# Mutations in an antibody Fv modelled against a Malvaceae B3 domain

The target was a TF-B3 domain-containing protein from Malvaceae, and the sequence used may represent a single domain of it.

Target sequence: MELCSKILKRTDVEVRLSFPTATMRKHFRLDQEGGKSVDFKVTDKYAKVWPFRLYTRNNGHPKPVLTKGWINFVKKNKLRVGDKVIFFVHENGDQLGIRVQRNIKLLGQEHWAEYM

The binding site lay mainly on β-strands, with a loop and part of a helix also contributing. The binder was an antibody Fv comprising heavy-chain (HC) and light-chain (LC) variable domains.

Starting design: VH: QVQLQESGPGLVKPSETLSLTCTVSGGSISSDNYDWGWIRQPPGKGLEWIGSIFGLEFTFYNPSLKSRVTISVDTSKNQFSLKMNSMTAADTAVYYCARLLQEYYSDSGRRYSEDFDYWGQGTLVTVSS VL: QSALTQPPSVSGAPGQRVAISCTGSSAYIGPGKSVHWYQQLPRTAPKLLIYGKSKRPSGVPDRFSGSQSGTSASLVITGLQPEDEADYFCQSSLFILGLTVFGTGTKVTVL

This is the structural model for those sequences.
């Protein structure tokens, strides 16, 4: 079940991931007060574990950010601007998954191909 | 092979802070495949997970202890440490450090594990006036 | 209540079979979850005995076996020996928040 997704912008590739997390946070009880953080784990489709730090901003910014772990994920997997990142829940309901899709052109049509 | 050894005071006064260190030998604390944890056992009782540190910087704690526990790493000494504030008599226990394996390979591919495959000998910490 | 429940004790004569149950909610035991088992001999640190439901680390005799079905896991010791007298703990994790839980523990007595 997909919880949230984002097409990566330049800042998401270079600095941190900012995205709509409300469904994910509610589902896994990751809600934090402003100025607070929570560490959590996700798995990719190859069962590799990726830890991230979710920070809820003090200034009332509507989107929390992944501050630690995210750029390492970007660099190690060579993500780029325009890639789509998807957070989803596994069928057992307590494992958060991450997938990445890349836009490609096949037979003159654009497709989202599974990148990782 | 890898060995873990706890060190620190055996006696702590009530309300004071416990500081324990686990020294890792026969392997690197910086290895990508392993994470590190602390477990305790009150005399005659069961095992209680205190917390773990992943990727040398991501910490996960037992919710009942989270407000007073800090786990940290010193890679230059190949060590990780436990700090527990506001000790009481209920915190009297043997404290173990252990290595955590996140994943293993099976015939069907990579699998999640989160098992503790190597443990230190343990150190008794007594909290008394 | 504890998230993983075990009987407080079991006993058997040498050569007999004993079984230790570990029961919990589907959050800790179920599809996509693996239970691990530890043996703790008197006055020693725990030792990994079974991981990934049923796998044995090198050096663990095949008279120790593990299985898992539904929200229950089981450790079976066949050919019970005096040195098997120990405490046995199951363990699982709630993965996303890195929460680890040990079972309540079972003392095995060899008669």
């Amino acid at each position: 079940m997909e919880l949230c997704s984002k097409i990566l912008k330049r800042t998401d590739v270079e600095v941190r991931l900012s995205f709509p997390t409300a469904t994910m946070r509610k589902h896994f009880r990751l809600d934090q007060e402003g100025g607070k953080s929570v560490d959590f784990k996700v798995t990719d489709k190859y069962a590799k574990v990726w830890p991230f730090r979710l920070y809820t901003r003090n200034n009332g910014h509507p989107k929390p950010v992944l501050t630690k772990g995210w750029i390492n994920f970007v660099k190690k997997n060579k993500l780029r601007v325009g890639d789509k990142v998807i957070f989803f829940v596994h069928e057992n309901g307590d494992q958060l998954g991450i997938r990445v899709q890349r836009n490609i052109k096949l037979l003159g049509q654009e497709h989202w191909a599974e990148y990782m | 092979q890898v060995q873990l050894q706890e060190s620190g005071p055996g006696l702590v006064k009530p309300s004071e802070t416990l500081s324990l260190t686990c020294t890792v030998s026969g392997g690197s604390i910086s290895s990508d495949n392993y994470d590190w944890g602390w477990i305790r056992q009150p005399p005659g009782k069961g095992l209680e997970w205190i917390g773990s540190i992943f990727g040398l910087e991501f910490t996960f704690y037992n919710p009942s202890l989270k407000s007073r526990v800090t786990i940290s790493v010193d890679t230059s000494k190949n060590q990780f440490s436990l700090k527990m504030n506001s000790m009481t008599a209920a915190d009297t226990a043997v404290y173990y450090c252990a290595r955590l394996l996140q994943e293993y390979y099976s015939d069907s591919g990579r699998r999640y594990s989160e098992d503790f495959d190597y443990w230190g000998q343990g150190t008794l910490v007594t909290v008394s006036s | 209540q504890s998230a993983l429940t075990q009987p407080p004790s079991v006993s058997g004569a040498p050569g007999q079979r004993v079984a230790i149950s570990c029961t919990g909610s589907s959050a800790y035991i179920g599809p996509g979850k693996s239970v691990h088992w530890y043996q703790q001999l008197p006055r020693t640190a725990p030792k990994l005995l079974i991981y990934g439901k049923s796998k044995r680390p090198s050096g663990v005799p095949d008279r120790f076996s593990g299985s898992q079905s539904g929200t229950s896991a089981s450790l079976v010791i066949t050919g019970l020996q005096p040195e098997d007298e120990a405490d046995y703990f199951c363990q699982s994790s709630l993965f996303i928040l890195g929460l680890t839980v040990f079972g309540t523990g079972t003392k095995v007595t060899v008669l």

Numbering is sequential along each chain shown. Binder residues carry the prefix HC or LC, and unprefixed residues belong to the target. At the start, the HC met strand residues including D39, K41, V49, P51 and K68. The LC shared K41 and V49 and extended to F28 in the helix and D94 in the loop.

All structures and outcomes described here are model predictions, and none was measured experimentally. Each mutant was made from and compared with the template, meaning the best design up to that point.

## 1. HC F58L

HC F58, in CDR-H2, lay against D39, P51, F52, R53 and K68. With leucine in its place, the Fv was predicted to bind far worse, and the starting design remained the template. The mutant could not be placed reliably on the target. Leucine is hydrophobic but lacks a broad, flat ring, suggesting that size and shape mattered here.

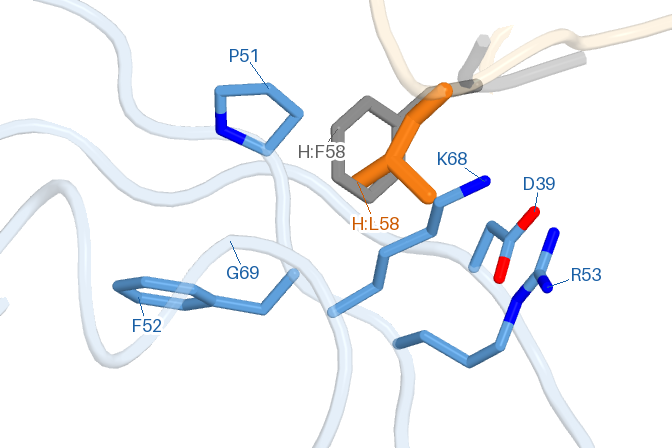
HC F58L beside D39, P51, F52, R53 and K68, with the old side chain in gray, the new one in orange and target residues in blue. These views use one predicted model apiece and draw its polar contacts as dashes; a bond that most other predictions lack is treated as absent in the text.

## 2. HC F58I + LC K33N

Isoleucine replaced the same ring beside P51 and F52, while asparagine replaced LC K33, the CDR-L1 salt-bridge partner of D94. The pair was expected to hurt binding and was dropped. The modelled complex was too uncertain to assign contacts. Loss of the ring, of the positive charge or of both could have been responsible.

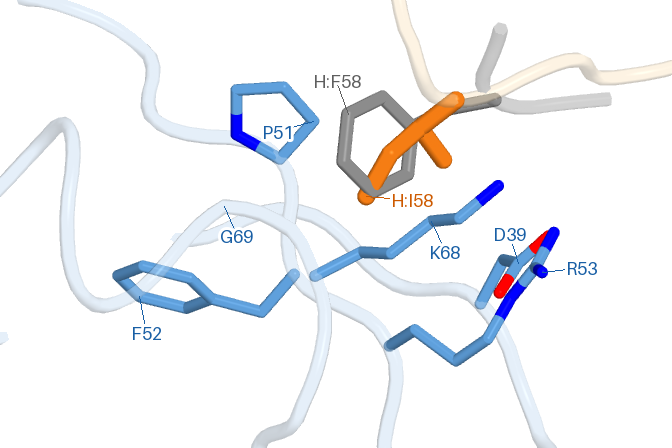
HC F58I with D39, P51, F52, R53 and K68.

## 3. HC T59S

HC T59, in CDR-H2, formed a backbone hydrogen bond to D39. Predicted binding was essentially unchanged with serine, and the template was retained. Serine only grazed D39, so neither the hydrogen bond nor the threonine methyl group seemed to contribute much.

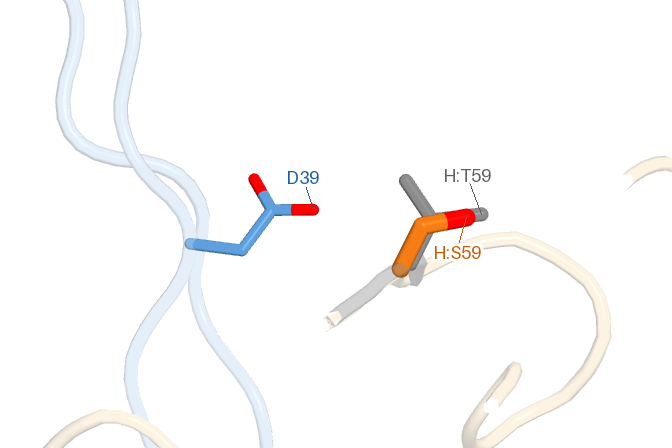
HC T59S next to D39.

## 4. HC Y112H + LC F95E

HC Y112, in CDR-H3, touched V49, and LC F95, in CDR-L3, spanned K41, V42, T43, V49 and Q95. This mutant was expected to be a much weaker binder and was not kept. No dependable binding geometry emerged. Placing a carboxylate where a nonpolar ring had covered valines was plausibly costly, although the histidine may also have contributed.

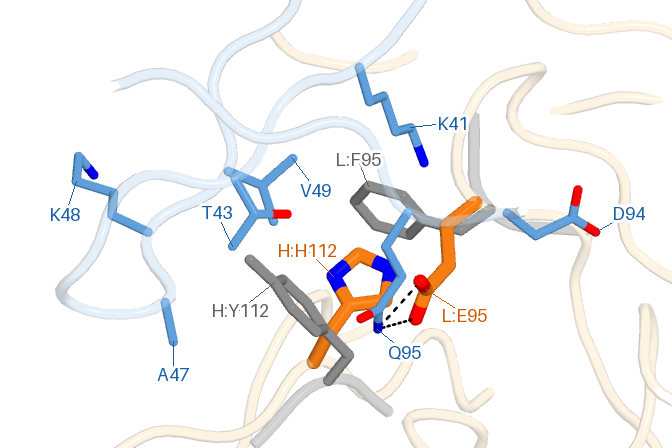
HC Y112H + LC F95E among K41, T43, V49, D94 and Q95.

## 5. HC Y112N + LC K33S

Small polar residues replaced HC Y112, which rested on V49, and LC K33, which paired with D94. The resulting Fv was predicted to bind worse, leaving the template as it was. Its contacts could not be established. Asparagine offers less nonpolar surface than tyrosine and serine cannot form a salt bridge, so either mutation might explain the decline.

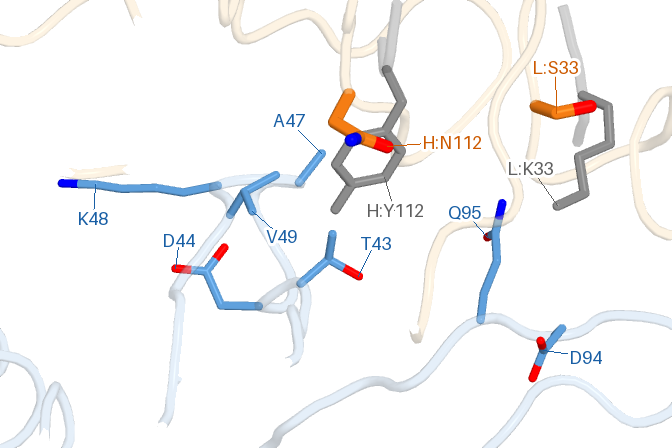
HC Y112N + LC K33S with T43, A47, V49, D94 and Q95.

## 6. HC D32N

HC D32, in CDR-H1, made only marginal contact with K76. Converting its acid to an amide was expected to hurt binding, and aspartate stayed. The mutant's position on the target was uncertain. Because the two side chains are similar in size, the result suggested a role for negative charge, perhaps through attraction to nearby target lysines.

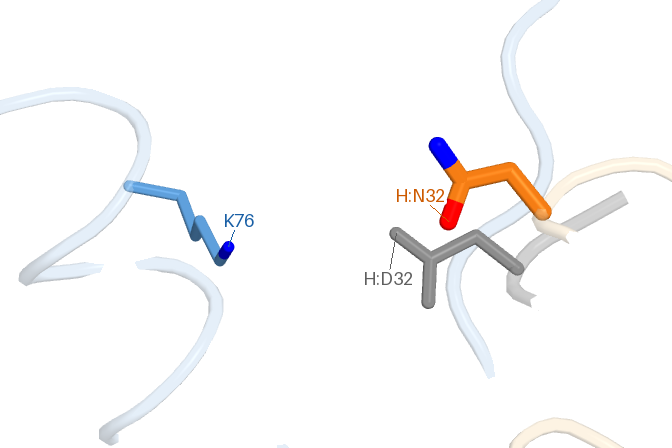
HC D32N near K76.

## 7. HC Y104M

HC Y104, in CDR-H3, had no persistent contact with the target. The methionine mutant was predicted to bind better and became the template.

HC M104 just brushed A47. Elsewhere, the backbone hydrogen bonds from HC E57 to R53 and from HC T59 to D39 disappeared, as did the contact of HC R110 with K48. These changes did not explain the gain, though a slimmer, more flexible side chain may have let the loop settle more favorably.

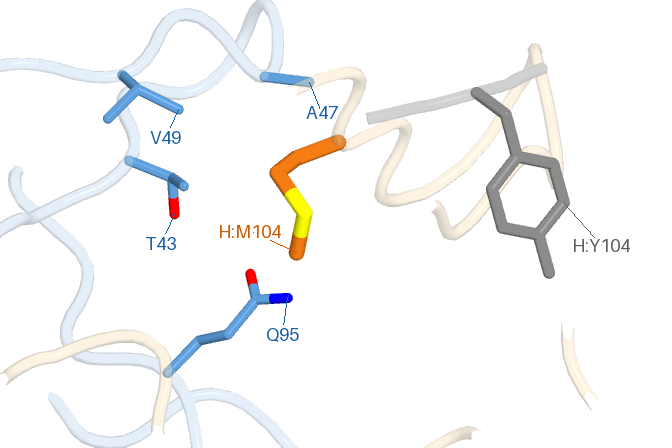
HC Y104M with T43, A47, V49 and Q95, the previous binder superimposed on the new pose.

## 8. HC F58L

In the template carrying HC M104, HC F58 contacted D39, P51, F52 and K68. Leucine in this background was expected to give a far weaker binder and was rejected.

HC L58 still reached P51, F52 and K68, but not D39. The salt bridge between HC E57 and K68 and the contact of HC F54 with V49 were also lost, while LC F95 gained a backbone hydrogen bond to K41. The ring therefore appeared both to cover its own patch and to help position its CDR-H2 neighbors.

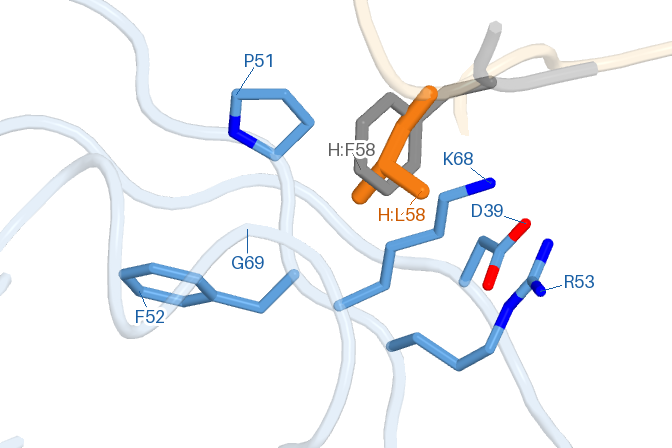
HC F58L against D39, P51, F52 and K68.

## 9. LC P31Y + LC F95E

LC P31, in CDR-L1, lay at the edge of contact with N92, whereas LC F95 covered K41, V42, T43, V49 and Q95. Together the mutations were expected to hurt binding severely, and neither was carried forward. The prediction gave no trustworthy interface. LC F95E was shared with mutant 4, making it the likelier cause, but it was not tested alone.

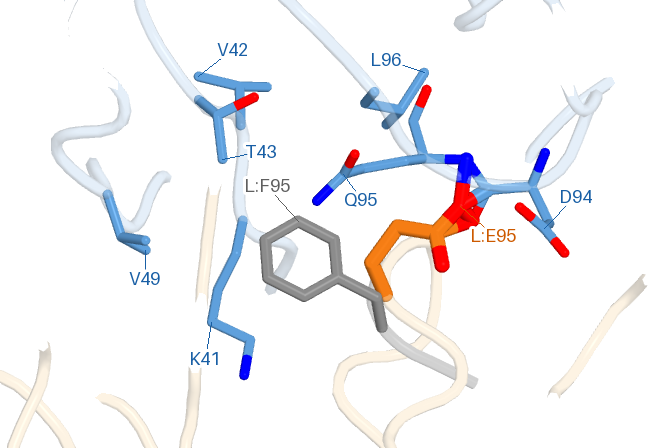
LC F95E with K41, V42, T43, V49 and Q95.

## 10. LC I96K

LC I96, in CDR-L3, contacted F28, F40, D94, Q95 and L96, and its backbone was hydrogen-bonded to that of K41. With lysine here, the Fv was expected to be a stronger binder. It became the template, now carrying HC Y104M + LC I96K.

LC K96 kept the backbone bond and the contacts with D94 and L96, and added a hydrogen bond to H27. LC L97 shifted from L30 to F28, and HC F58 gained contact with G69. Lysine probably suited this position because its methylene groups preserved some nonpolar contact while its amino group could reach a polar partner.

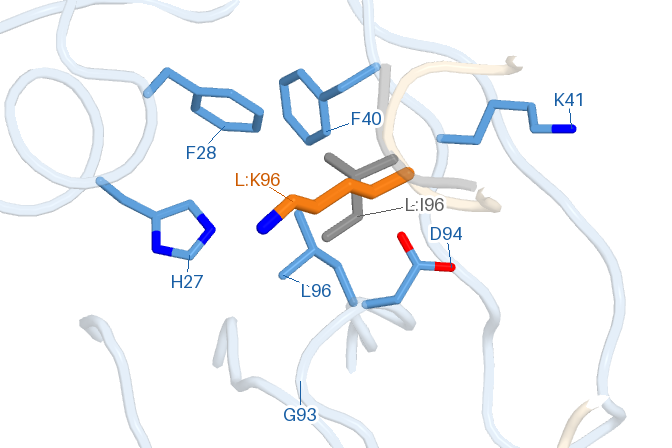
LC I96K among H27, F28, K41, D94 and L96.

## 11. HC Y105K + LC G32N

HC Y105, in CDR-H3, had no stable target partner, and LC G32, in CDR-L1, only skimmed N92. The mutant was predicted to bind about as well as the template and was not adopted. LC N32 settled against N92, HC K105 lightly touched A47, and HC Y112 moved from V49 to Q95. The added contacts were apparently too peripheral to matter, or were offset by other changes.

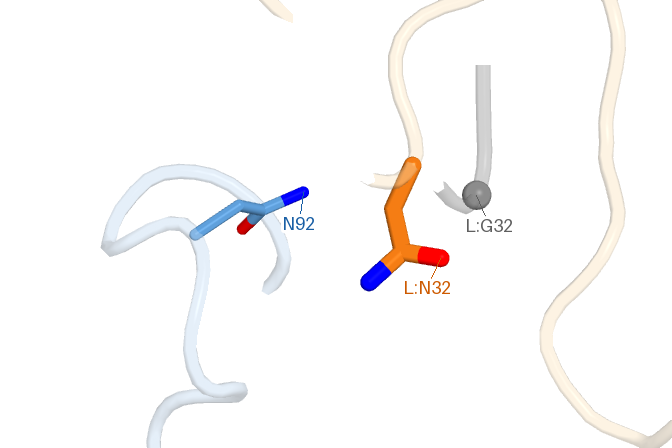
LC G32N beside N92.

## 12. HC F58N + HC Y105M

HC F58 lay across D39, P51, F52, K68 and G69, while HC Y105 made no lasting contact. Predicted binding was far worse for the double mutant, so the template stood.

HC N58 formed a hydrogen bond to D39 and touched P51, but gave up F52, K68 and G69. HC E57 lost a backbone hydrogen bond to K68, and LC K96 lost its packing against D94. A salt bridge from HC D32 to K76 and a backbone hydrogen bond from HC T59 to D39 appeared. Since HC M105 did not engage the target either, the likeliest reading was that new polar bonds could not replace the ring.

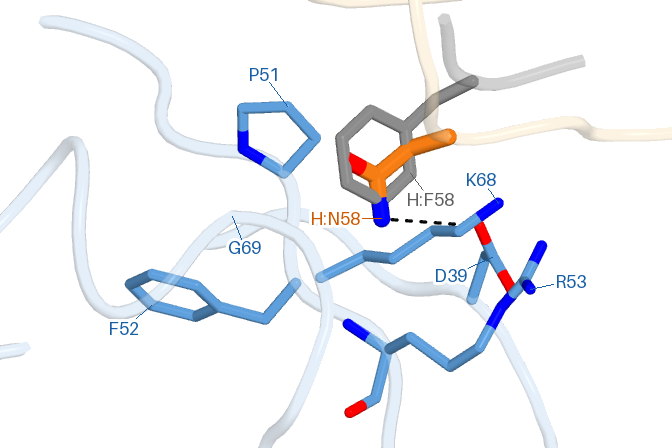
HC F58N with D39, P51, F52, K68 and G69.

## 13. HC G55E

HC G55, in CDR-H2, did not consistently touch the target. Glutamate was expected to make the Fv a weaker binder, and glycine was kept. The new side chain reached P51, but HC E57 lost its backbone hydrogen bond to K68. Glycine allows backbone angles that other residues disfavor, so its replacement may have distorted the loop.

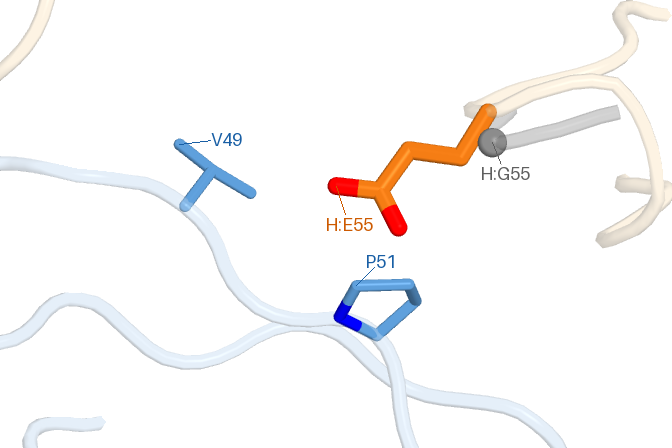
HC G55E near V49 and P51.

## 14. HC S106P

HC S106, in CDR-H3, had no regular partner on the target. Proline was expected neither to help nor to hurt appreciably, and the template did not change. It too stayed out of the interface, while HC Y112 lost contact with V49. The loop seemed to tolerate a more rigid residue here without benefiting from it.

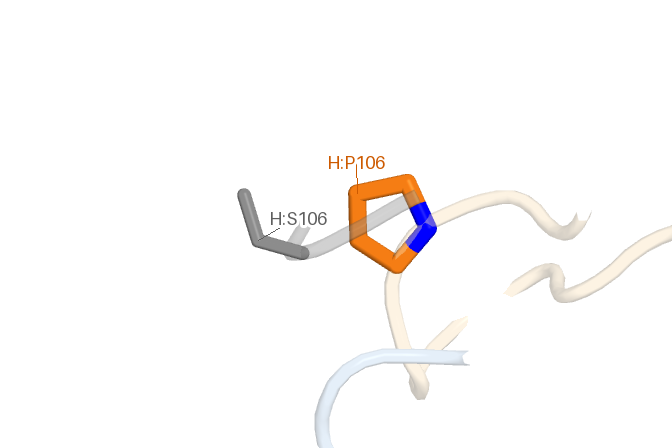
HC S106P with the previous binder superimposed on the new pose and no target residue near enough to be drawn.

## 15. HC F54L + LC F95R

Both phenylalanines lay against K41, and LC F95 also contacted V42, T43, V49 and Q95 and made a backbone hydrogen bond to D94. The mutant was predicted to bind much worse and was discarded. No reliable arrangement of the complex was obtained. Removing both rings probably uncovered the aliphatic stem of K41, and arginine may have repelled its charge, but the effects could not be separated.

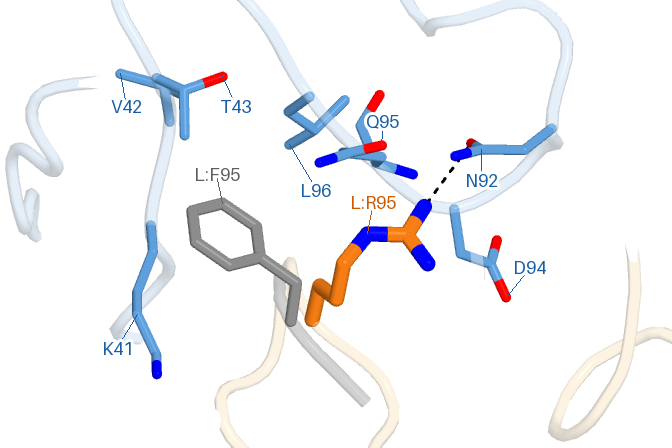
LC F95R with K41, V42, T43, D94 and Q95.

## 16. HC Y112L + HC E114D

Within CDR-H3, HC Y112 rested on V49 and HC E114 formed a salt bridge with K41. This combination was expected to help binding, and both mutations entered the template.

HC L112 lay against T43 and Q95. The shorter HC D114 no longer held a target contact, and K41 paired with HC D35 instead. HC D32 gained a salt bridge with K48, and LC K96 added a main-chain hydrogen bond with the backbone of D94. The benefit may have come from this wider readjustment, and neither mutation could be credited alone.

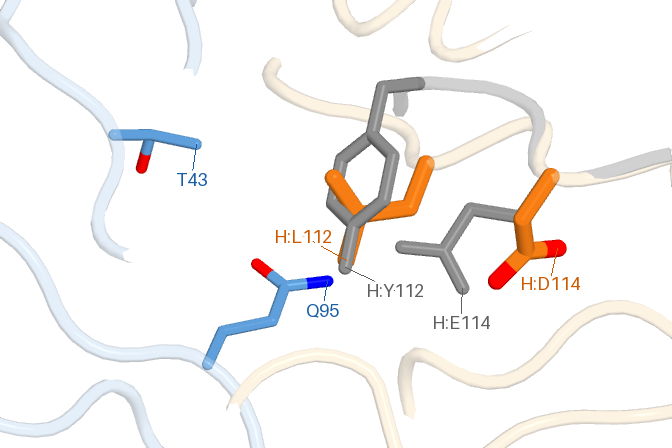
HC Y112L + HC E114D with T43 and Q95, the previous binder superimposed on the new pose.

## Final design

The best design combined HC Y104M + HC Y112L + HC E114D + LC I96K. It was predicted to bind far better than the starting Fv, although its interface was modelled with only moderate confidence.

Final sequence: VH: QVQLQESGPGLVKPSETLSLTCTVSGGSISSDNYDWGWIRQPPGKGLEWIGSIFGLEFTFYNPSLKSRVTISVDTSKNQFSLKMNSMTAADTAVYYCARLLQEMYSDSGRRLSDDFDYWGQGTLVTVSS VL: QSALTQPPSVSGAPGQRVAISCTGSSAYIGPGKSVHWYQQLPRTAPKLLIYGKSKRPSGVPDRFSGSQSGTSASLVITGLQPEDEADYFCQSSLFKLGLTVFGTGTKVTVL

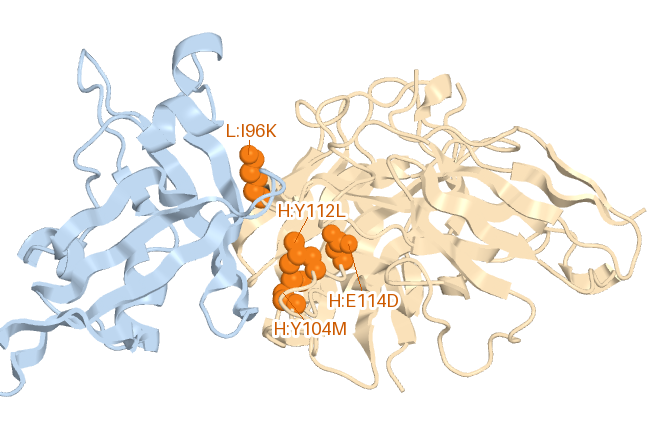
The whole final complex, with the target in pale blue, the binder in pale orange and side chains that differ from the start as orange spheres.

## What the target favored in a binder

The predictions favored aromatic rings over the target's strands. The evidence was clearest for HC F58, on the patch around P51, F52 and K68, where even leucine was a poor substitute. LC F95, over K41, T43 and V49, also appeared important, though it was only mutated alongside other residues. Beside the helix, LC position 96 favored lysine over isoleucine, combining backbone pairing with K41 and a hydrogen bond to H27.

Complementary charges accompanied these anchors in the final model: HC D32 with K48, HC D35 with K41, and LC K33 with D94. Of these binder residues, only HC D32 was tested alone. In CDR-H3, the predictions favored nonaromatic hydrophobic side chains, namely HC M104 near A47 and HC L112 near T43 and Q95, the latter together with HC D114.

The predictions argued against removing the ring of HC F58, neutralizing HC D32 or replacing HC G55 with glutamate. Less directly, the double mutants cautioned against either charge at LC position 95, histidine or asparagine at HC position 112, and loss of LC K33. An added contact did not by itself improve predicted binding, particularly when the hold of CDR-H2 on K68 loosened.